User: The target is a putative endonuclease from Flavobacteriaceae.

Target sequence: MPYVYILSNPRRTTLYINFTQDIDTCLAAHRAGTESPFTKKYILVHLIYFEPFEKIETAQARARQLKNWHRAWKWNLIMAANPKLRALSTTDAEPSSASQPYTL

Starting nanobody, numbered sequentially: QVQLAESGGGLVQAGGSLRLSCAASGRNLRPVRMGWFRQAPGKERDFVAGIMAPTGLKYYADSVKGRFTITRDNYKNTLYLQMDSLKPEDTAVYYCKGYFIYLSSMTIRRVWGQGTLVTVSS

Model: Every structure and outcome here comes from computational prediction, not from an assay.

User: Does L57V/R110E undermine what the starting nanobody does well? Its L57 in CDR2 grazes target R62, and R110 in CDR3 hydrogen-bonds to target Y3.

Model: Yes, predicted binding is weaker, and the variant cannot be placed reliably. Glutamate may be repelled by the target's nearby D92 and E94, but either swap could be responsible. The starting design remains the template, the best so far.

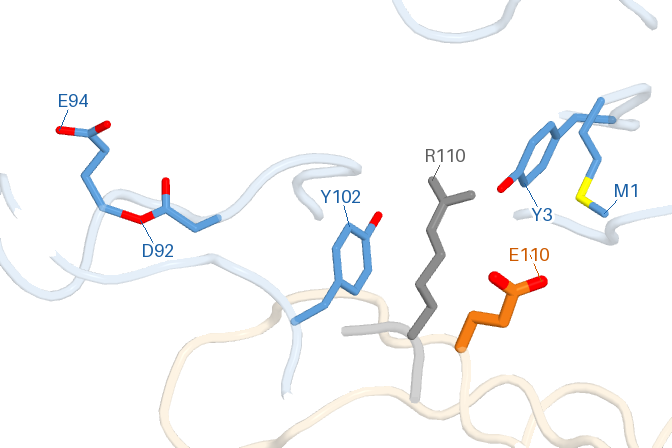
R110E near target Y3, D92 and E94, with the old side chain gray, the new one orange and target residues blue. The close-ups each come from a single predicted structure, whose polar contacts are dashed; some don't hold up in repeat predictions, and the text doesn't count them.

User: Is L57D alone a favourable change at that light contact with target R62?

Model: Yes, it is predicted to be favourable. Aspartate forms a salt bridge with R62, probably using a charge that leucine leaves unpaired. L57D enters the template.

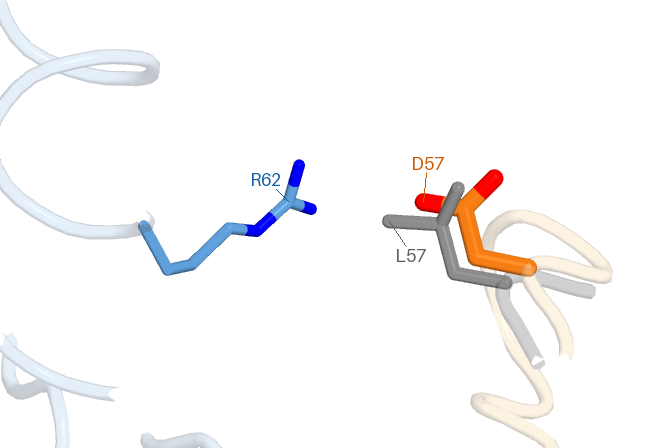
L57D beside target R62.

User: Is binding enhanced by T55S/T107I? T55 in CDR2 brushes target R62 and L77, while T107 in CDR3 rests against target D92.

Model: Yes, modelled binding is enhanced. S55 keeps the same faint contacts, and I107 just reaches target S89 and T91. The nanobody shifts, bringing its P54 against target Y49 and its I108 against target S89. That repacking may explain the gain, though neither swap can be credited alone. Both are carried forward.

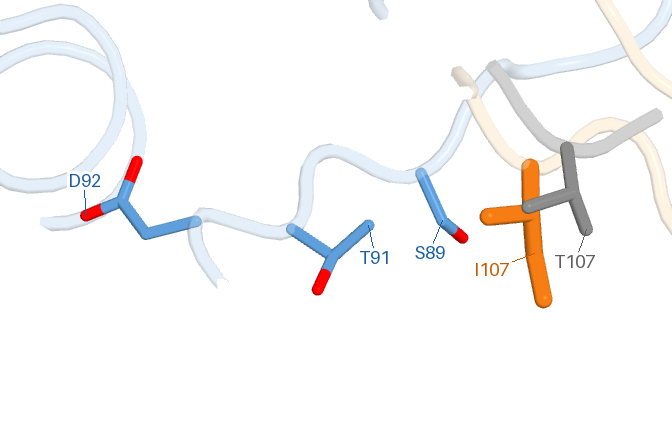
T107I near target S89, T91 and D92.

User: Would D57F/S104P leave binding unaffected? D57 pairs with target R62, and S104 in CDR3 skims target R86.

Model: No, predicted binding drops sharply, with no dependable placement. Phenylalanine cannot make the salt bridge, and proline may distort CDR3, so both are suspects. The template stands.

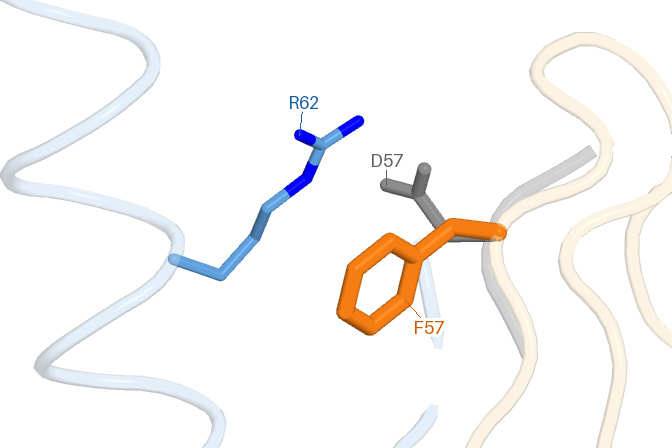
D57F laid onto the template's pose, beside target R62.

User: How does Y99H fare? This CDR3 tyrosine lies against target M1, F50 and P52.

Model: It is predicted to fare far worse, and the docking becomes uncertain. The smaller, more polar histidine may cover this hydrophobic patch poorly. Y99 stays.

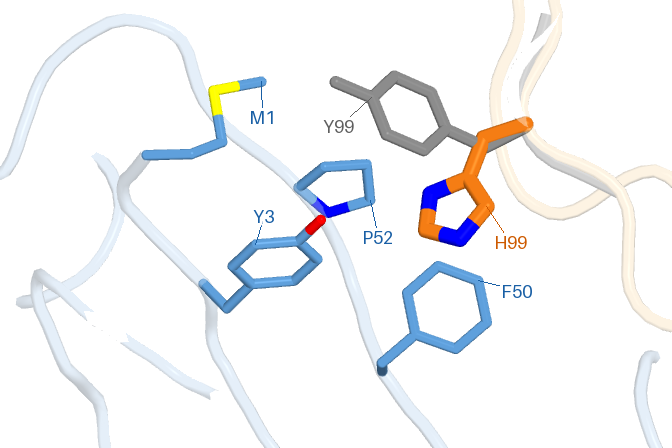
Y99H laid onto the template's pose, among target M1, Y3, F50 and P52.

User: Is V32Y/R33I, in CDR1, a poorer binder? V32 touches target F50. R33 lies against target P52, hydrogen-bonds to its backbone and forms a salt bridge with target E54.

Model: Yes, it is expected to be much poorer and is dropped. Y32 adds a hydrogen bond to the target's F50 backbone and contact with A81, but I33 keeps only the packing on P52. As the pose shifts, binder R30 lets go of target A80, A81 and P83, and binder D46 approaches the like-charged target E54. Lost polar bonds and added bulk could both contribute.

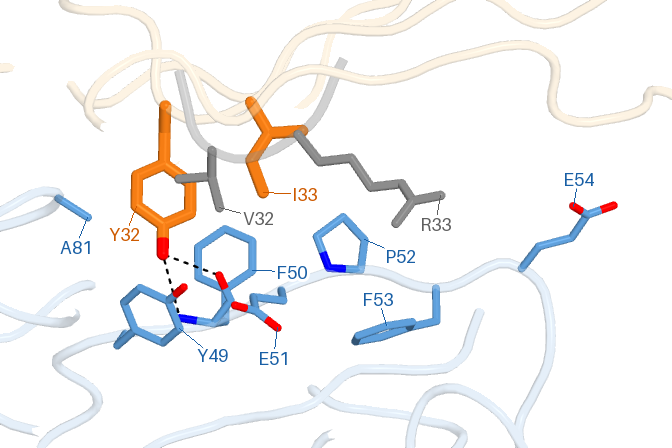
V32Y/R33I along target Y49 to E54, with A81 nearby.

User: Does L103F undermine the template? L103 in CDR3 makes a backbone hydrogen bond to target R86.

Model: Yes, severely in the prediction, which finds no trustworthy arrangement. Phenylalanine has the same backbone, so the old contact does not explain this, though the ring may crowd the loop. L103 is retained.

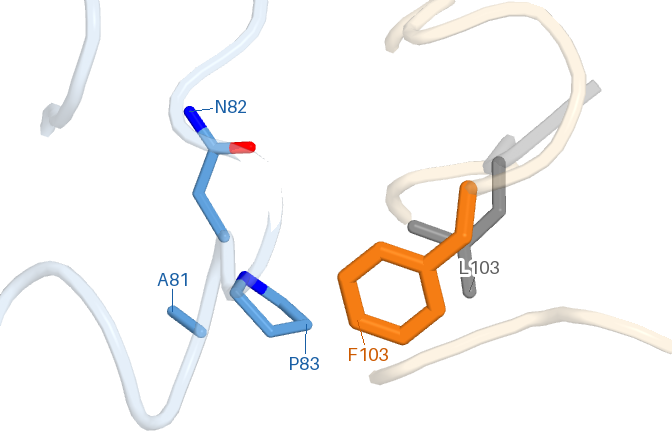
L103F near target A81, N82 and P83.

User: Is Y99N/Y102W favourable? Y99 covers target M1, F50 and P52, whereas the binder's Y102, also in CDR3, has no lasting target contact.

Model: No, it is predicted to be strongly unfavourable, leaving the complex poorly defined. Losing the ring at 99 is a plausible cause, but the tryptophan's effect cannot be separated. Neither swap is kept.

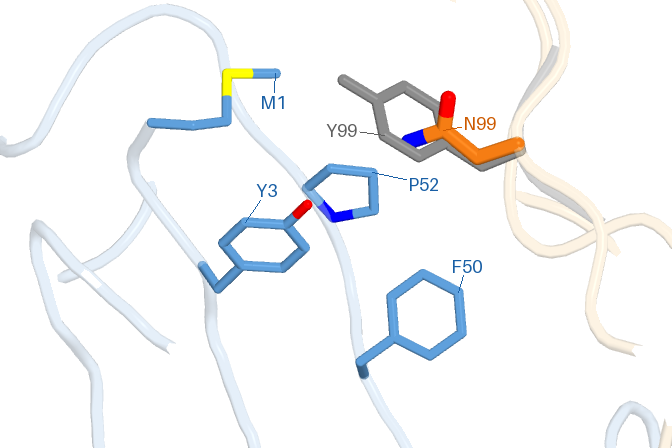
Y99N laid onto the template's pose, among target M1, Y3, F50 and P52.

User: Does I108M enhance binding? I108 in CDR3 nestles against target F50, S89 and T90, with a backbone-to-backbone hydrogen bond to S89.

Model: No, computed binding is greatly diminished, and no convincing pose emerges. Branched isoleucine may hold the backbone pairing in place better than flexible methionine. I108 stays.

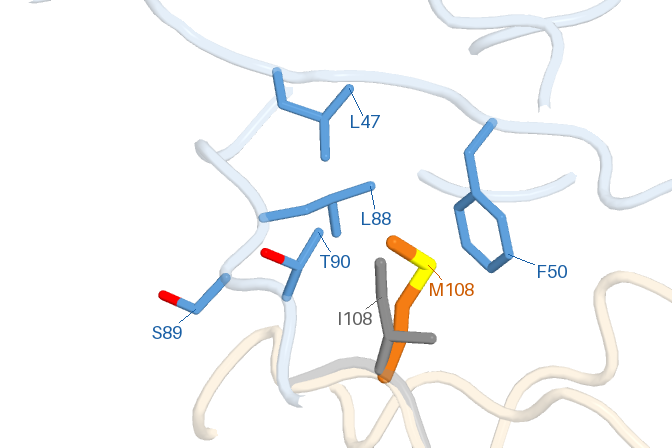
I108M laid onto the template's pose, near target F50, L88, S89 and T90.

User: Would P54F leave binding unaffected? This CDR2 proline sits against target Y49.

Model: No, predicted binding falls steeply. Phenylalanine contacts target A80 instead, and the nanobody moves. Its R30 switches backbone partners from target A80 to A81, and its I101 loses target A81. Proline's shape may help set the pose, and it stays.

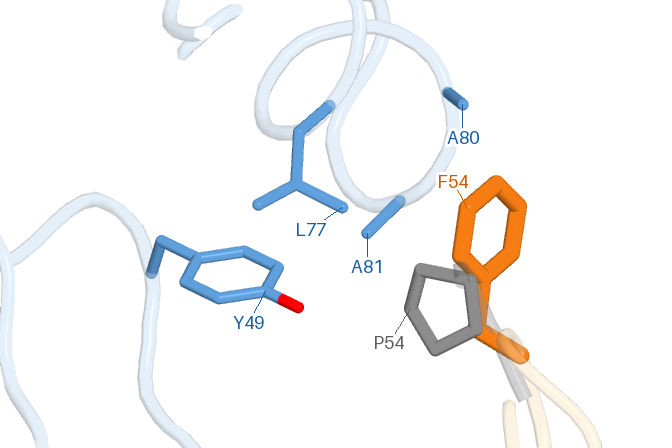
P54F near target Y49, L77, A80 and A81.

User: How does P54A fare, with a small side chain replacing that contact with target Y49?

Model: Far worse than the template, by prediction. Alanine only grazes target A81, and binder R30 and I101 undergo the same changes. Since large and small replacements both disturb the pose, proline's rigid ring probably matters more than size. P54 remains.

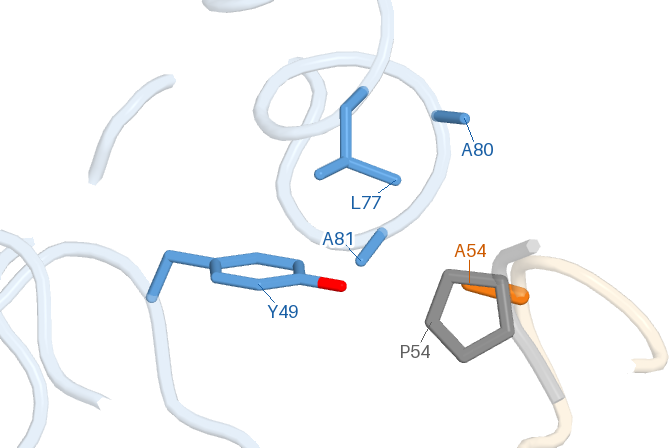
P54A near target Y49, L77, A80 and A81.

User: Is Y99F a poorer binder? It removes only the hydroxyl from the ring lying on target M1, F50 and P52.

Model: Yes, it is predicted to be far poorer, with no reliable docking. Hydrophobic cover alone therefore seems insufficient. All the replacements at 99 lack tyrosine's hydroxyl, which may be important, although the template's contacts do not show why. Y99 is kept.

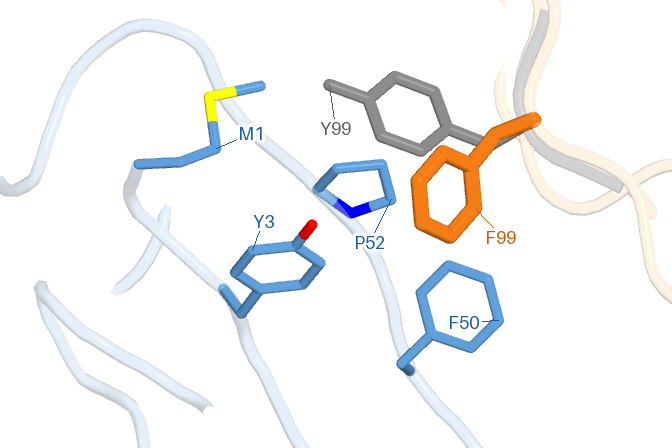
Y99F laid onto the template's pose, among target M1, Y3, F50 and P52.

User: Does M52I undermine the template? M52 in CDR2 leans on target E51 and F53.

Model: No, it builds on it, with a large predicted gain. Isoleucine keeps both contacts, while binder V32 gains target Y49 and E51, and binder R33 gains target F53. The shorter, stiffer side chain probably lets CDR1 settle closer to the target's strand. M52I joins the template.

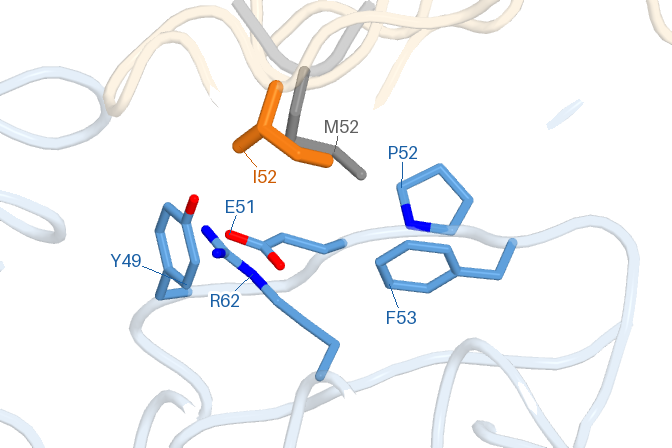
M52I near target Y49, E51, P52, F53 and R62.

User: Is N28G favourable? N28 in CDR1 makes no persistent contact with the target.

Model: It is predicted to be neutral. Glycine makes no steady contact either, which likely explains the tolerance. A salt bridge appears between binder R109 and target D92 without clear benefit, and the template is unchanged.

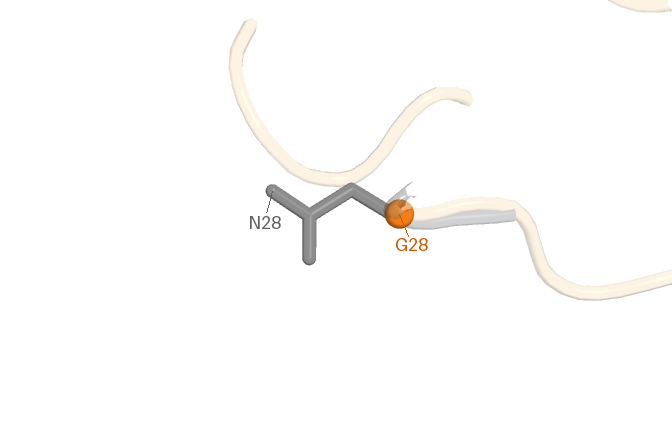
N28G, with no target residue close enough to draw.

User: Is binding enhanced by D57L? It restores leucine where aspartate packs against target R62 and pairs with its charge.

Model: No, modelled binding is much diminished. Leucine still touches R62, but the salt bridge goes, as do the contacts that binder V32 and R33 gained with M52I. The charge pair may thus steady the neighbouring interface too. D57 stays.

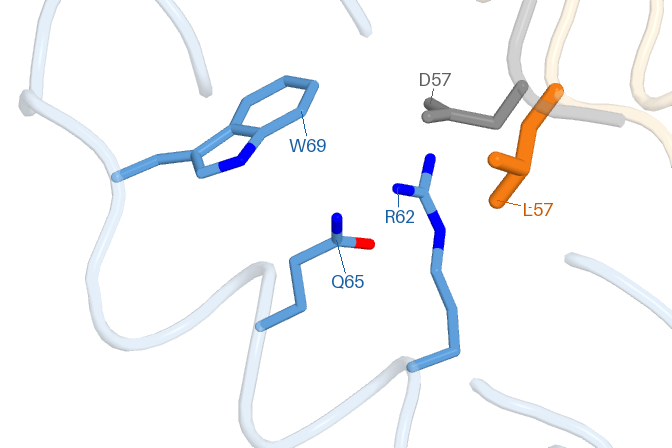
D57L near target R62, Q65 and W69.

User: Would R110F leave binding unaffected? In the current template, R110 forms a salt bridge with target E94.

Model: Yes, predicted binding is essentially unaffected. Phenylalanine lies against target A93, E94 and Q100, while binder R109 pairs with target D92 and binder I108 reaches target L88. These contacts may offset the lost bridge. The template keeps R110.

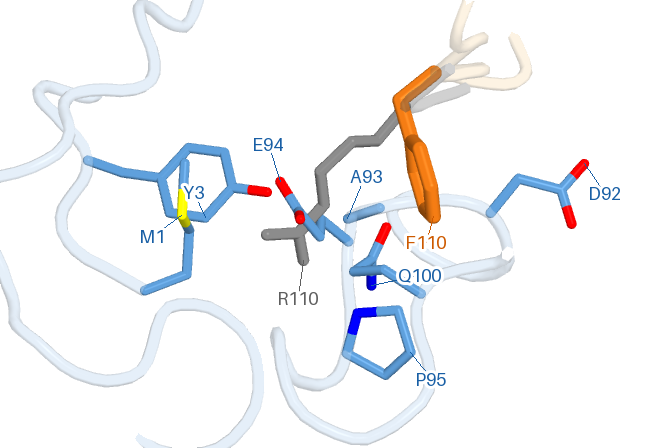
R110F near target D92, A93, E94 and Q100.

User: How does M34E fare? M34 in CDR1 has no regular contact with the target.

Model: It is predicted to fare far worse, with no credible placement, and is not adopted. Interface contacts do not explain this. The position usually points into a nanobody's core, where a charge could disrupt the fold.

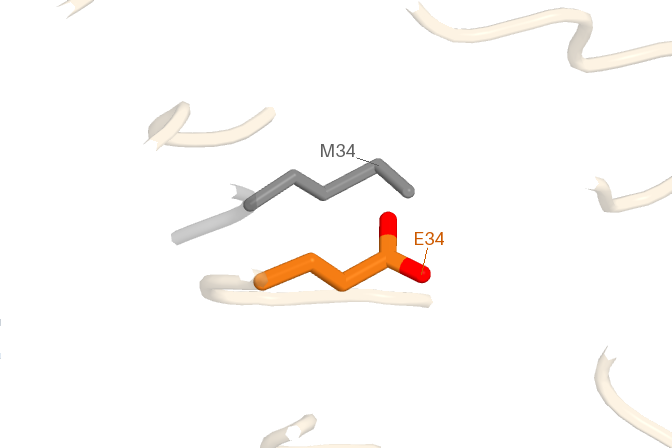
M34E, with no target residue near enough to show.

User: Which design is best overall?

Model: The M52I/T55S/L57D/T107I variant, which has a confidently modelled interface and is predicted to bind far better than the start.

Its sequence: QVQLAESGGGLVQAGGSLRLSCAASGRNLRPVRMGWFRQAPGKERDFVAGIIAPSGDKYYADSVKGRFTITRDNYKNTLYLQMDSLKPEDTAVYYCKGYFIYLSSMIIRRVWGQGTLVTVSS

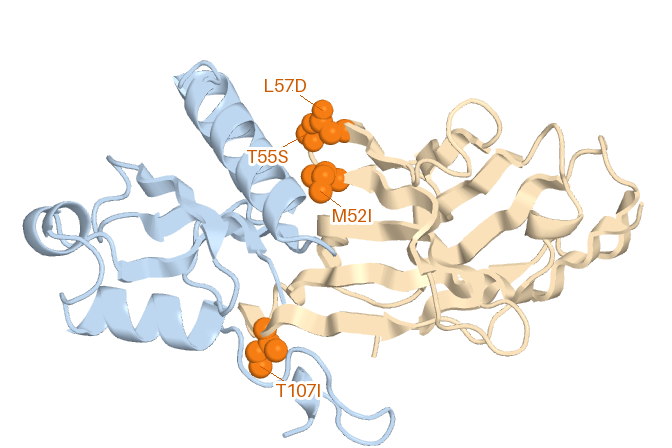
The final complex, with the target pale blue, the binder pale orange and side chains that differ from the start as orange spheres.

User: What does this target want from a binder?

Model: The predictions favour close packing along the target's Y49 to F53 stretch, supplied by binder V32, I52, P54, Y99, I101 and I108. Shape appears to matter: branched isoleucine at 52 and 108, proline at 54 and tyrosine specifically at 99. Binder L103, M106 and I108 hold the target's R86 to T90 loop through backbone hydrogen bonds and packing.

They also favour an acid at binder 57 for target R62, which binder S55 hydrogen-bonds as well. Binder R33 pairs with target E54, though its contribution is not isolated. Position 28 tolerates glycine, and 110 accepts arginine or phenylalanine.

The predictions argue against a hydrophobic residue at 57, methionine at 52 or 108, phenylalanine at 103, an acid at 34 and replacing P54 or Y99. More tentatively, since the evidence comes from paired swaps, they disfavour bulk at 32 and an acid at 110.